# A nanobody on the helical face of ribonuclease VapC

The surface covered by this nanobody is a helical face of ribonuclease VapC from Pseudomonadota. It combines a hydrophobic patch with acidic side chains, and the target's C-terminal tail lies alongside. All structures and binding outcomes here come from computational prediction rather than measurement.

Target sequence: MVIDTSAIIAIAFDEPEAGSFETRIADDPVRLISAATVFETSMVLESRLGEQGGSELDLWLHRINAEIVPVSADHSDQARRAWRRYGKGRHPAGLNFGDCFAYALAKLTNEPLLFKGNDFSETDIQAVTGIEREHPNI

Starting nanobody: QVQLQESGGGLVQPGGSLRLSCAASGSPISLYSMGWYRQPPGKQREWVATITRGGNLYYADSVKGRFAISRDNAKNTVYLQMNDLKPEDTAVYYCNASRYLLRSWGQGTQVTVSS

Backbone model:
């Protein structure tokens, strides 16, 4: 699978899907994350938690044995195609800068994307299935 | 960092009671939201109860009024008091400690409710 920022944030703040996301990650031997997604996630976590948020992200990525995939020219080209089709202000999916790199990695690897929310569901991306809300908002 | 070990599971008749314990080591449980989850035979894991760092209590609808979560910081232990047990409460029960991306699980304890 490819892991989007939205899934990591859901785990970090114990959102209703957090346990289900962890289960799907544990059950898949392939755990890819774009280097662009790592940076985006670090900014979100550090904005809320300070520098500790980035340190916890680094530890978590190591614990799940995630493969951090470099952004190449091929990723940039695919992200541009994703933005042309599904970009904010162009399509109801409204993909932002970071979304386009998560999408690009999933397309280039033919891996399903793990995400929360509706943006990617308005695209042709293959989603990780079987995500459950395990508890109410707490 | 935090290590969790559940105990107190067993075989009980319908309408009976059990108390599960979750002993923690390596870190104070006061730093974490503590929870109980269960996995019934052949089903997905489901949430049972949470006690937050601030002491707020949350329960799944299926266990409200029958189960009670509590915490003893001095013993570094979380409890689940289970009353009026039903066959559908049969599961492996897991303790969870959560603080942001720091999430730990116990090994689980089997609860079987059967005649």
């Amino acid at each position: 699978m490819v892991i989007d920022t939205s899934a990591i944030i859901a785990i970090a703040f114990d959102e209703p899907e957090a346990g289900s996301f962890e289960t799907r990650i544990a059950d898949d031997p392939v755990r890819l994350i774009s280097a662009a997604t790592v940076f985006e996630t670090s900014m979100v976590l550090e904005s809320r938690l300070g520098e500790q948020g980035g340190s916890e992200l680094d530890l978590w990525l190591h614990r799940i044995n995630a493969e951090i995939v470099p952004v190449s020219a091929d990723h940039s080209d695919q992200a541009r195609r994703a933005w042309r089709r599904y970009g904010k202000g162009r399509h109801p999916a409204g993909l932002n800068f970071g979304d386009c790199f998560a999408y690009a990695l999933a397309k280039l690897t033919n891996e399903p994307l793990l995400f929360k929310g509706n943006d990617f569901s308005e695209t042709d991306i293959q989603a990780v299935t079987g995500i459950e809300r395990e508890h109410p908002n707490i | 960092q935090v290590q969790l070990q559940e105990s107190g599971g067993g075989l009980v008749q319908p309408g009976g009671s059990l108390r599960l314990s979750c002993a923690a080591s390596g870190s104070p449980i006061s730093l974490y939201s503590m929870g109980w989850y269960r996995q019934p035979p052949g089903k997905q894991r489901e949430w049972v109860a949470t006690i937050t760092r601030g002491g707020n209590l949350y329960y799944a609808d299926s266990v409200k009024g029958r189960f009670a979560i509590s915490r003893d910081n001095a013993k570094n232990t979380v409890y689940l008091q289970m009353n009026d047990l039903k066959p559908e409460d049969t599961a492996v029960y897991y303790c969870n400690a959560s603080r942001y991306l720091l999430r730990s699980w116990g090994q689980g304890t089997q609860v079987t409710v059967s005649s």

Residues are numbered sequentially along each chain, not by an antibody scheme. In the starting design, CDR3 places Leu101 among the target's Ile8, Ile11, Ala12, Leu57 and Trp60, flanked by Tyr100, Leu102 and Arg103. The framework and CDR2 meet the tail, from Glu134 to Ile138. Each candidate is compared with its parent, the best design so far.

## CDR3 against the helices

The first candidate, R103S, ranks far lower than the starting design. The binder's Arg103 forms salt bridges with the target's Asp14 and Glu22, and with serine there, no reliable complex is predicted. A short, neutral side chain presumably cannot reach or compensate these carboxylates.

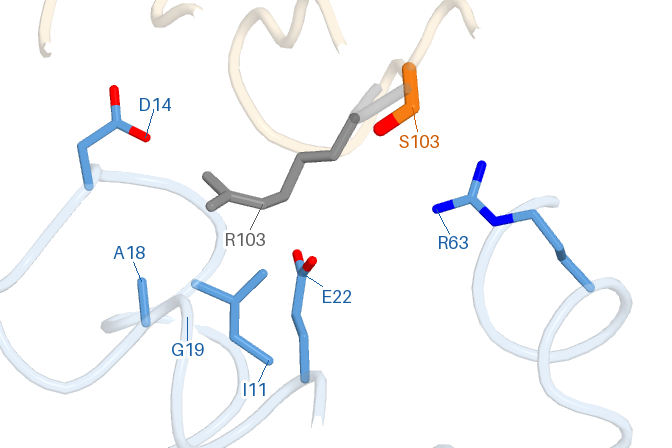
R103S near the target's Asp14 and Glu22, with the old side chain gray, the new one orange and target residues blue. Here and below, any dashes link polar atoms that lie close in one sampled model; the description keeps to bonds found in a majority of the models.

Together, Y100H and L102R are predicted to improve binding greatly. His100 keeps the tyrosine's packing on the target's Phe13 and Leu49 but gives up Glu56. Arg102 packs on Glu56, as the leucine did, and adds a salt bridge to it.

The pose also shifts: the binder's Ser33 and Tyr37 gain hydrogen bonds to Asp14 and Glu22, respectively, while its Arg45 and Trp47 lose contacts with the tail. The new charge pair is a plausible contributor, but neither mutation is tested alone. This candidate becomes the parent.

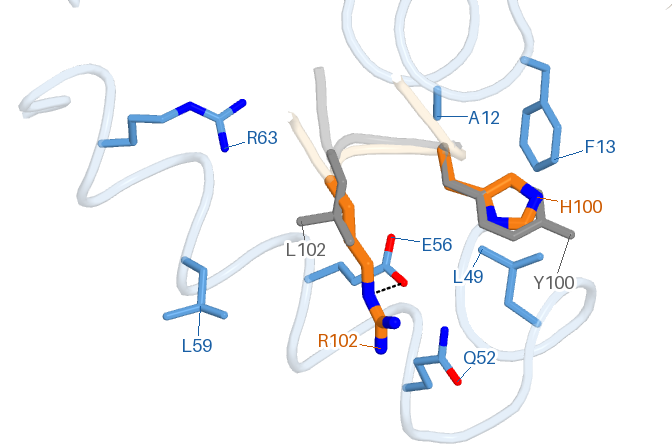
Y100H and L102R with the target's Phe13, Leu49 and Glu56.

Combining L57I in CDR2 with H100S ranks far lower. In the parent, the binder's Leu57 only grazes the target's Glu134, while His100 rests on Phe13 and Leu49. The candidate has no dependable pose, and either mutation could be responsible.

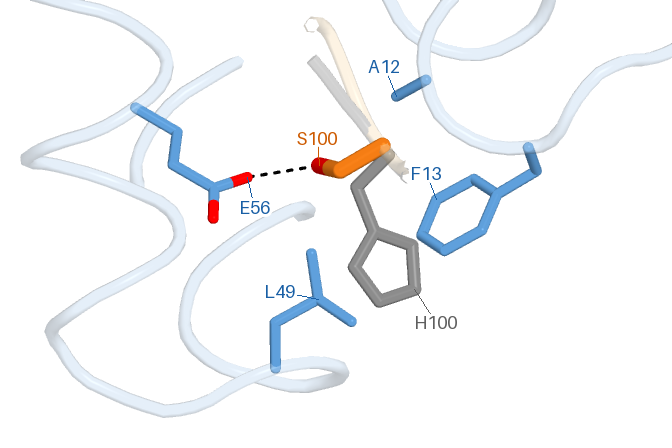
H100S, from the double mutant, near the target's Phe13 and Leu49.

H100S alone is predicted to impair binding severely. It leaves the placement uncertain even without L57I, probably because serine is too small and polar to replace the ring against Phe13 and Leu49.

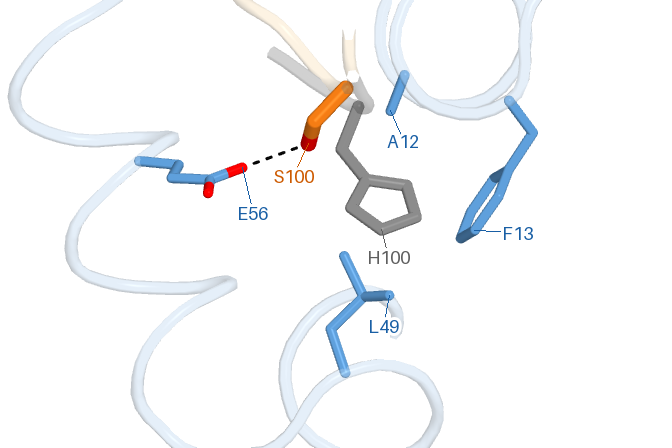
H100S beside the target's Ala12, Phe13 and Leu49.

H100G also ranks far below the parent. Glycine offers that hydrophobic surface no side chain and may loosen the loop, and no clear binding mode emerges.

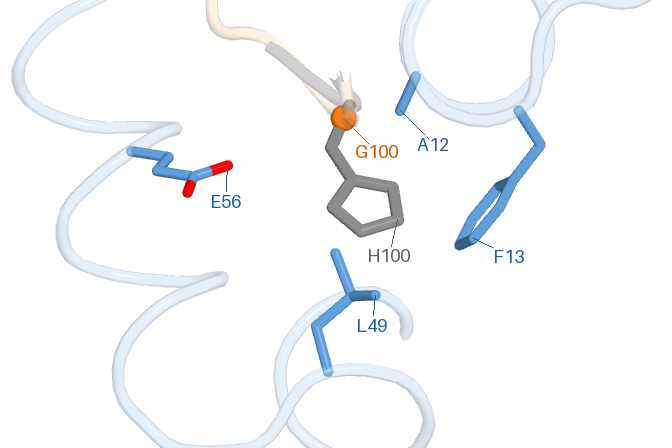
H100G near the target's Phe13 and Leu49.

## CDR2 and the flanks of CDR3

With L57T and Y58S, predicted binding is greatly impaired. The parent's Tyr58 packs on the target's Pro16 and Glu134, next to the marginal contact of the binder's Leu57. Both replacements are smaller and polar, so lost packing may explain the uncertain pose, though their effects cannot be separated.

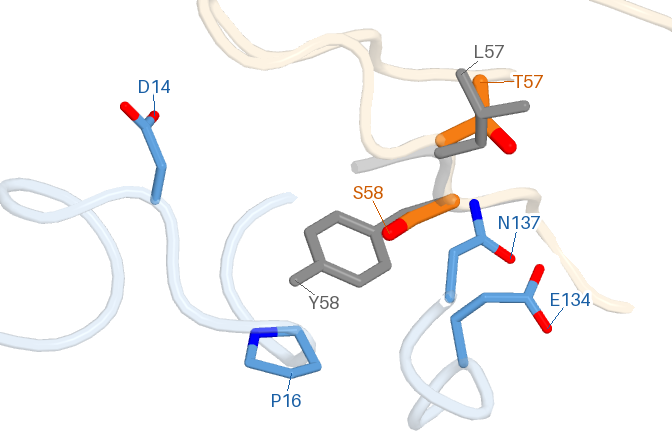
L57T and Y58S laid onto the parent's pose, near the target's Pro16 and Glu134.

R103W ranks lower. In this parent, Arg103 pairs with the target's Glu22 but also lies near the like-charged Arg63. Tryptophan gives up the salt bridge and packs on the target's Arg63 and Ile64. The binder shifts, its Trp47 moving onto Thr23, Ala26 and Asp27, and the hydrogen bonds from Ser33 and Tyr37 disappear. The new packing apparently does not repay the lost polar contacts.

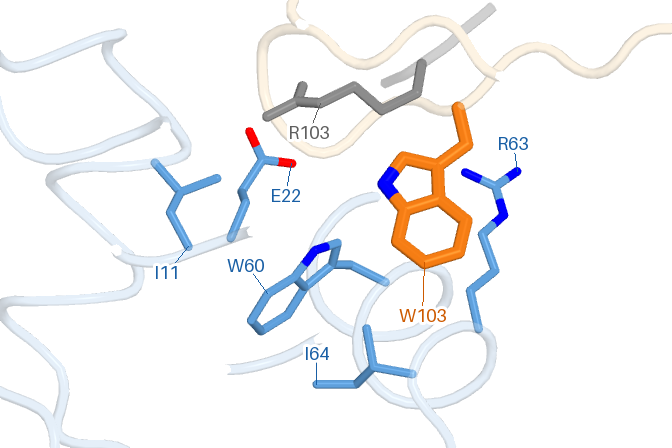
R103W among the target's Glu22, Arg63 and Ile64.

R103I is predicted to impair binding sharply. Isoleucine cannot pair with Glu22 and lacks tryptophan's broad ring, which may be why it finds no convincing alternative pose.

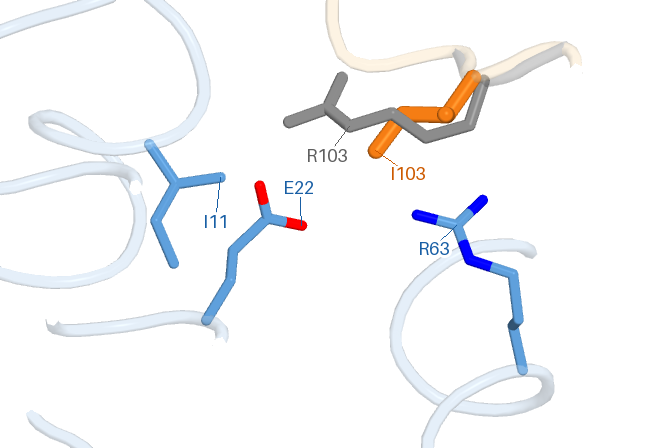
R103I laid onto the parent's pose, with the target's Ile11, Glu22 and Arg63.

The candidate carrying S33N in CDR1 and R103K ranks far lower. Asparagine replaces the serine that hydrogen-bonds to the target's Asp14, and lysine replaces the arginine paired with Glu22. The complex becomes uncertain although the positive charge is kept. Arginine's shape may matter, but the larger residue at position 33 could equally be the cause.

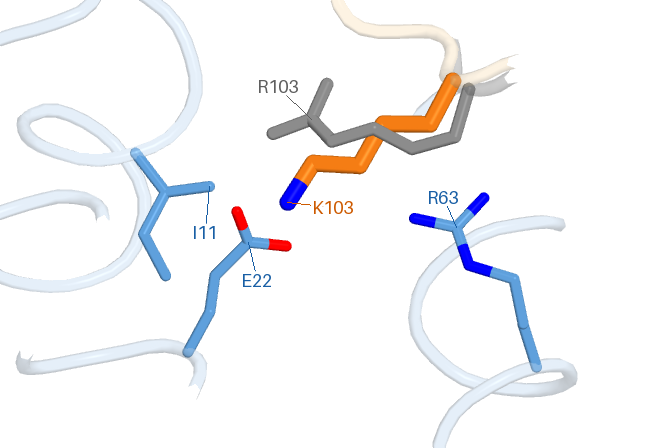
R103K, from the double mutant, laid onto the parent's pose near the target's Glu22 and Arg63.

Pairing H100G with R102L is predicted to impair binding heavily. It removes both the ring against Phe13 and Leu49 and the charge facing Glu56, and the binder has no settled position. H100G does this alone, so the cost of restoring leucine remains unknown.

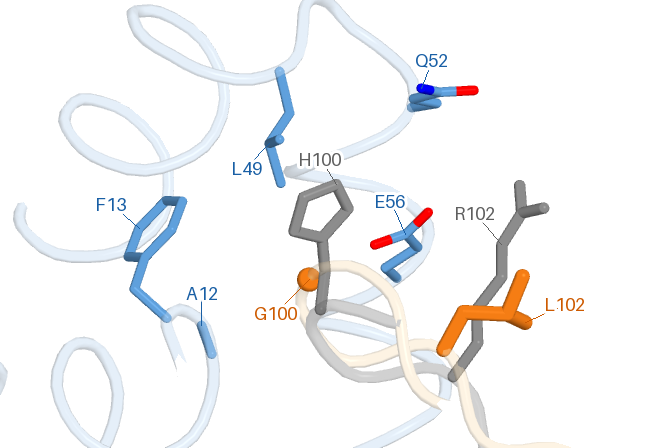
H100G and R102L near the target's Phe13, Leu49 and Glu56.

Y58H with H100I likewise ranks far lower. One mutation shrinks the ring against the target's Pro16 and Glu134, and the other presents a branched aliphatic group to Phe13 and Leu49. No trustworthy pose results, and neither change can be singled out.

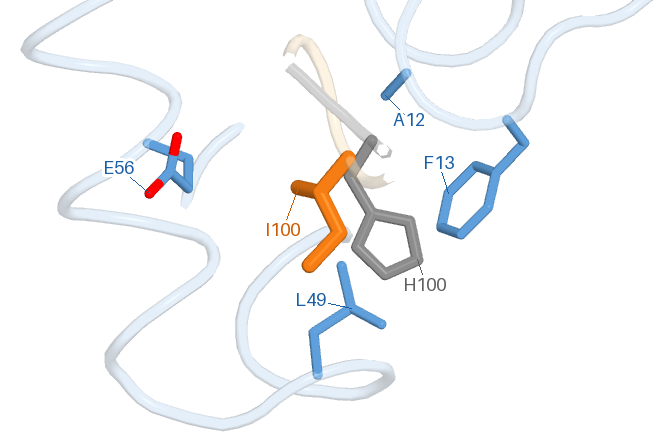
H100I, from the double mutant, beside the target's Phe13 and Leu49.

## The interface rim and Phe13

L31D in CDR1 is predicted to improve binding. Neither the leucine nor the aspartate touches the target consistently, so the contacts do not explain the gain. Asp31 joins His100 and Arg102 in the new parent.

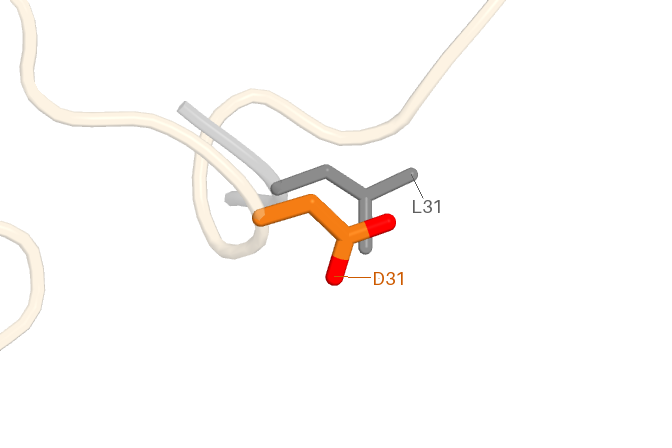
L31D, with no target residue close enough to be drawn.

L57A ranks far lower. The binder's Leu57 merely brushes the target's Glu134, yet alanine leaves the pose unresolved. So light a contact hardly accounts for this, and the leucine may instead support the shape of CDR2.

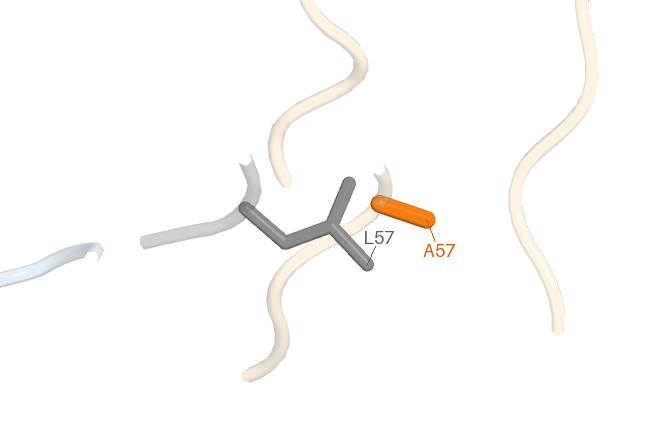
L57A in the binder, with no target residue near enough to show.

For H100L, the prediction is a large impairment of binding. Leucine is hydrophobic and close to histidine in size, yet the candidate is not reliably placed. Since tyrosine and histidine both pack on Phe13 and Leu49, the site seems to prefer a flat aromatic ring.

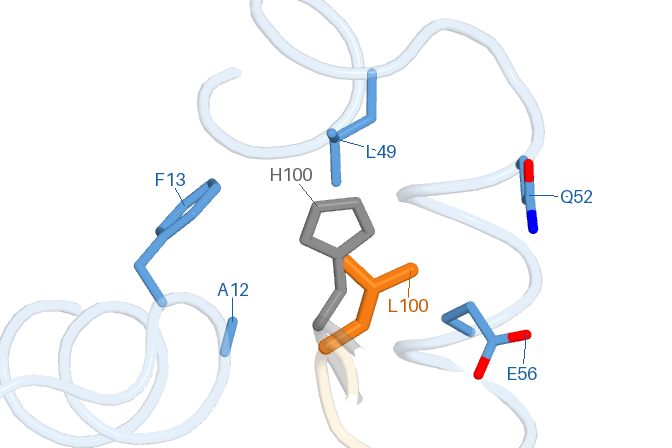
H100L with the target's Phe13, Leu49 and Glu56.

S33F falls far below the parent in rank. Phenylalanine cannot make the serine's hydrogen bond to the target's Asp14, and no credible complex forms. A bulky ring beside that carboxylate may also crowd the interface.

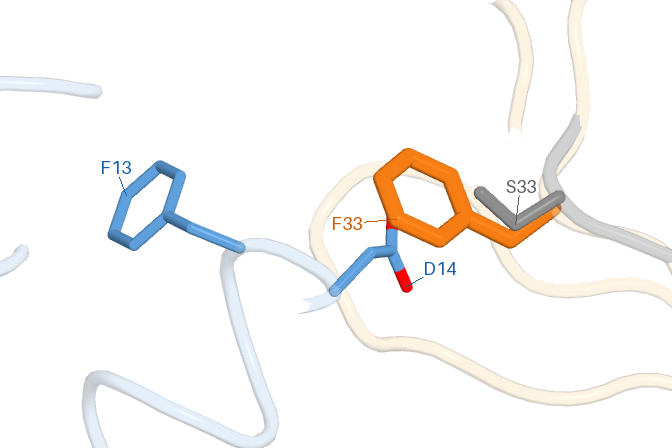
S33F laid onto the parent's pose, near the target's Phe13 and Asp14.

G54E in CDR2 ranks higher. Neither residue has a persistent target contact, so any effect is probably indirect. The pose shifts: the binder's Gln1 packs on and hydrogen-bonds to Arg63, and its Gln44 moves from Ala26 to Glu132, while the hydrogen bonds from Ser33 and Tyr37 are lost. Glu54 is carried into the next parent.

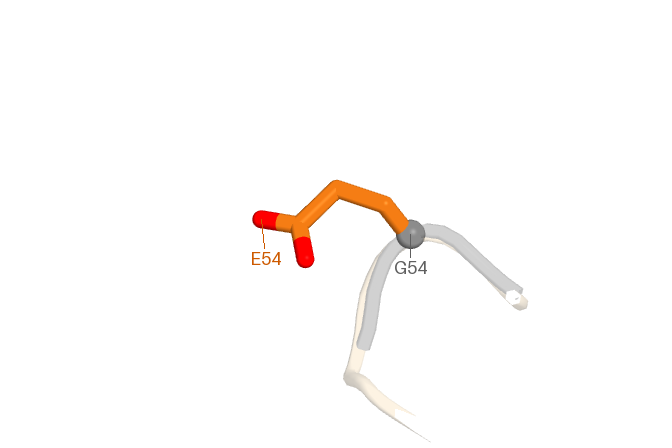
G54E with the old binder laid onto the new pose and no target residue close enough to be drawn.

## The base and tip of CDR3

S98R leaves the ranking about unchanged. Serine scarcely reaches the target's Asp14, whereas arginine forms salt bridges with Asp14 and Glu22. The pose shifts, restoring the Ser33 and Tyr37 hydrogen bonds but losing the Gln1 contact with Arg63 and the Gln44 contact with Glu132. Gains and losses may cancel, and the parent's Arg103 already pairs with both acids. The parent is retained.

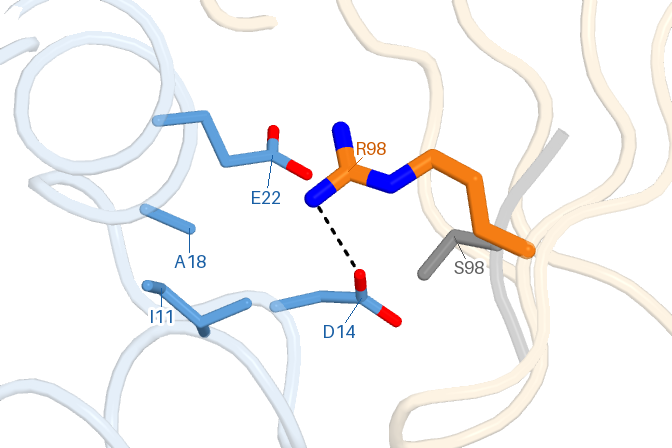
S98R beside the target's Asp14 and Glu22.

L101G is predicted to impair binding greatly. The binder's Leu101 packs on the target's Ile8, Ile11, Ala12, Glu56, Leu57 and Trp60, and its backbone hydrogen-bonds to Glu56 and Arg63. With glycine the pose is undetermined, probably because the hydrophobic pocket is left empty.

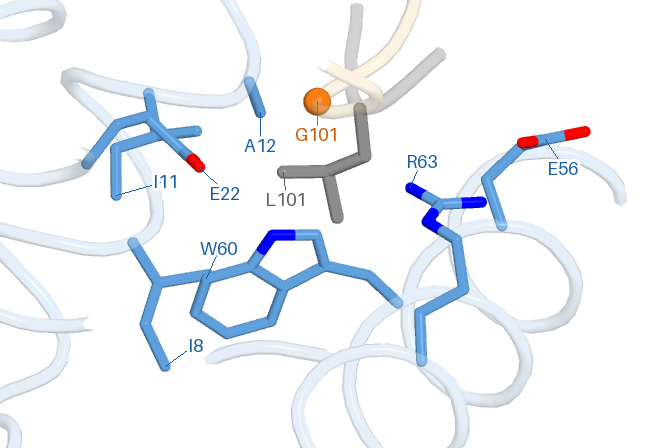
L101G with the target's Ile8, Ile11, Ala12 and Trp60.

## The interface as a whole

The best design carries L31D, G54E, Y100H and L102R. It ranks far higher than the start, and its interface is predicted with confidence.

Final nanobody: QVQLQESGGGLVQPGGSLRLSCAASGSPISDYSMGWYRQPPGKQREWVATITREGNLYYADSVKGRFAISRDNAKNTVYLQMNDLKPEDTAVYYCNASRHLRRSWGQGTQVTVSS

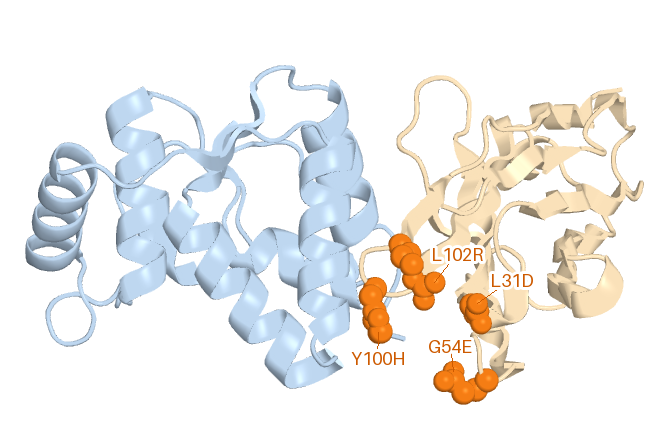
The final complex, with the target pale blue, the binder pale orange and side chains that differ from the start as orange spheres.

The predictions favor a CDR3 with an aromatic ring at position 100 against the target's Phe13 and Leu49, and leucine at 101 in the pocket lined by Ile11 and Trp60. Arginine at 103 meets Asp14 and Glu22. Arginine at 102 suits Glu56, although its gain is seen only together with His100.

Outside CDR3, the binder's Arg45, Trp47, Thr50 and Tyr58 hold the target's tail in the final model. The predictions also favor keeping Ser33 and Leu57 in the binder, and acidic residues at positions 31 and 54, where no direct contact explains the benefit. They disfavor small or aliphatic residues at 100, glycine at 101, neutral residues at 103, a bulky ring at 33 and alanine at 57. A further arginine aimed at Asp14 and Glu22 brings no predicted advantage.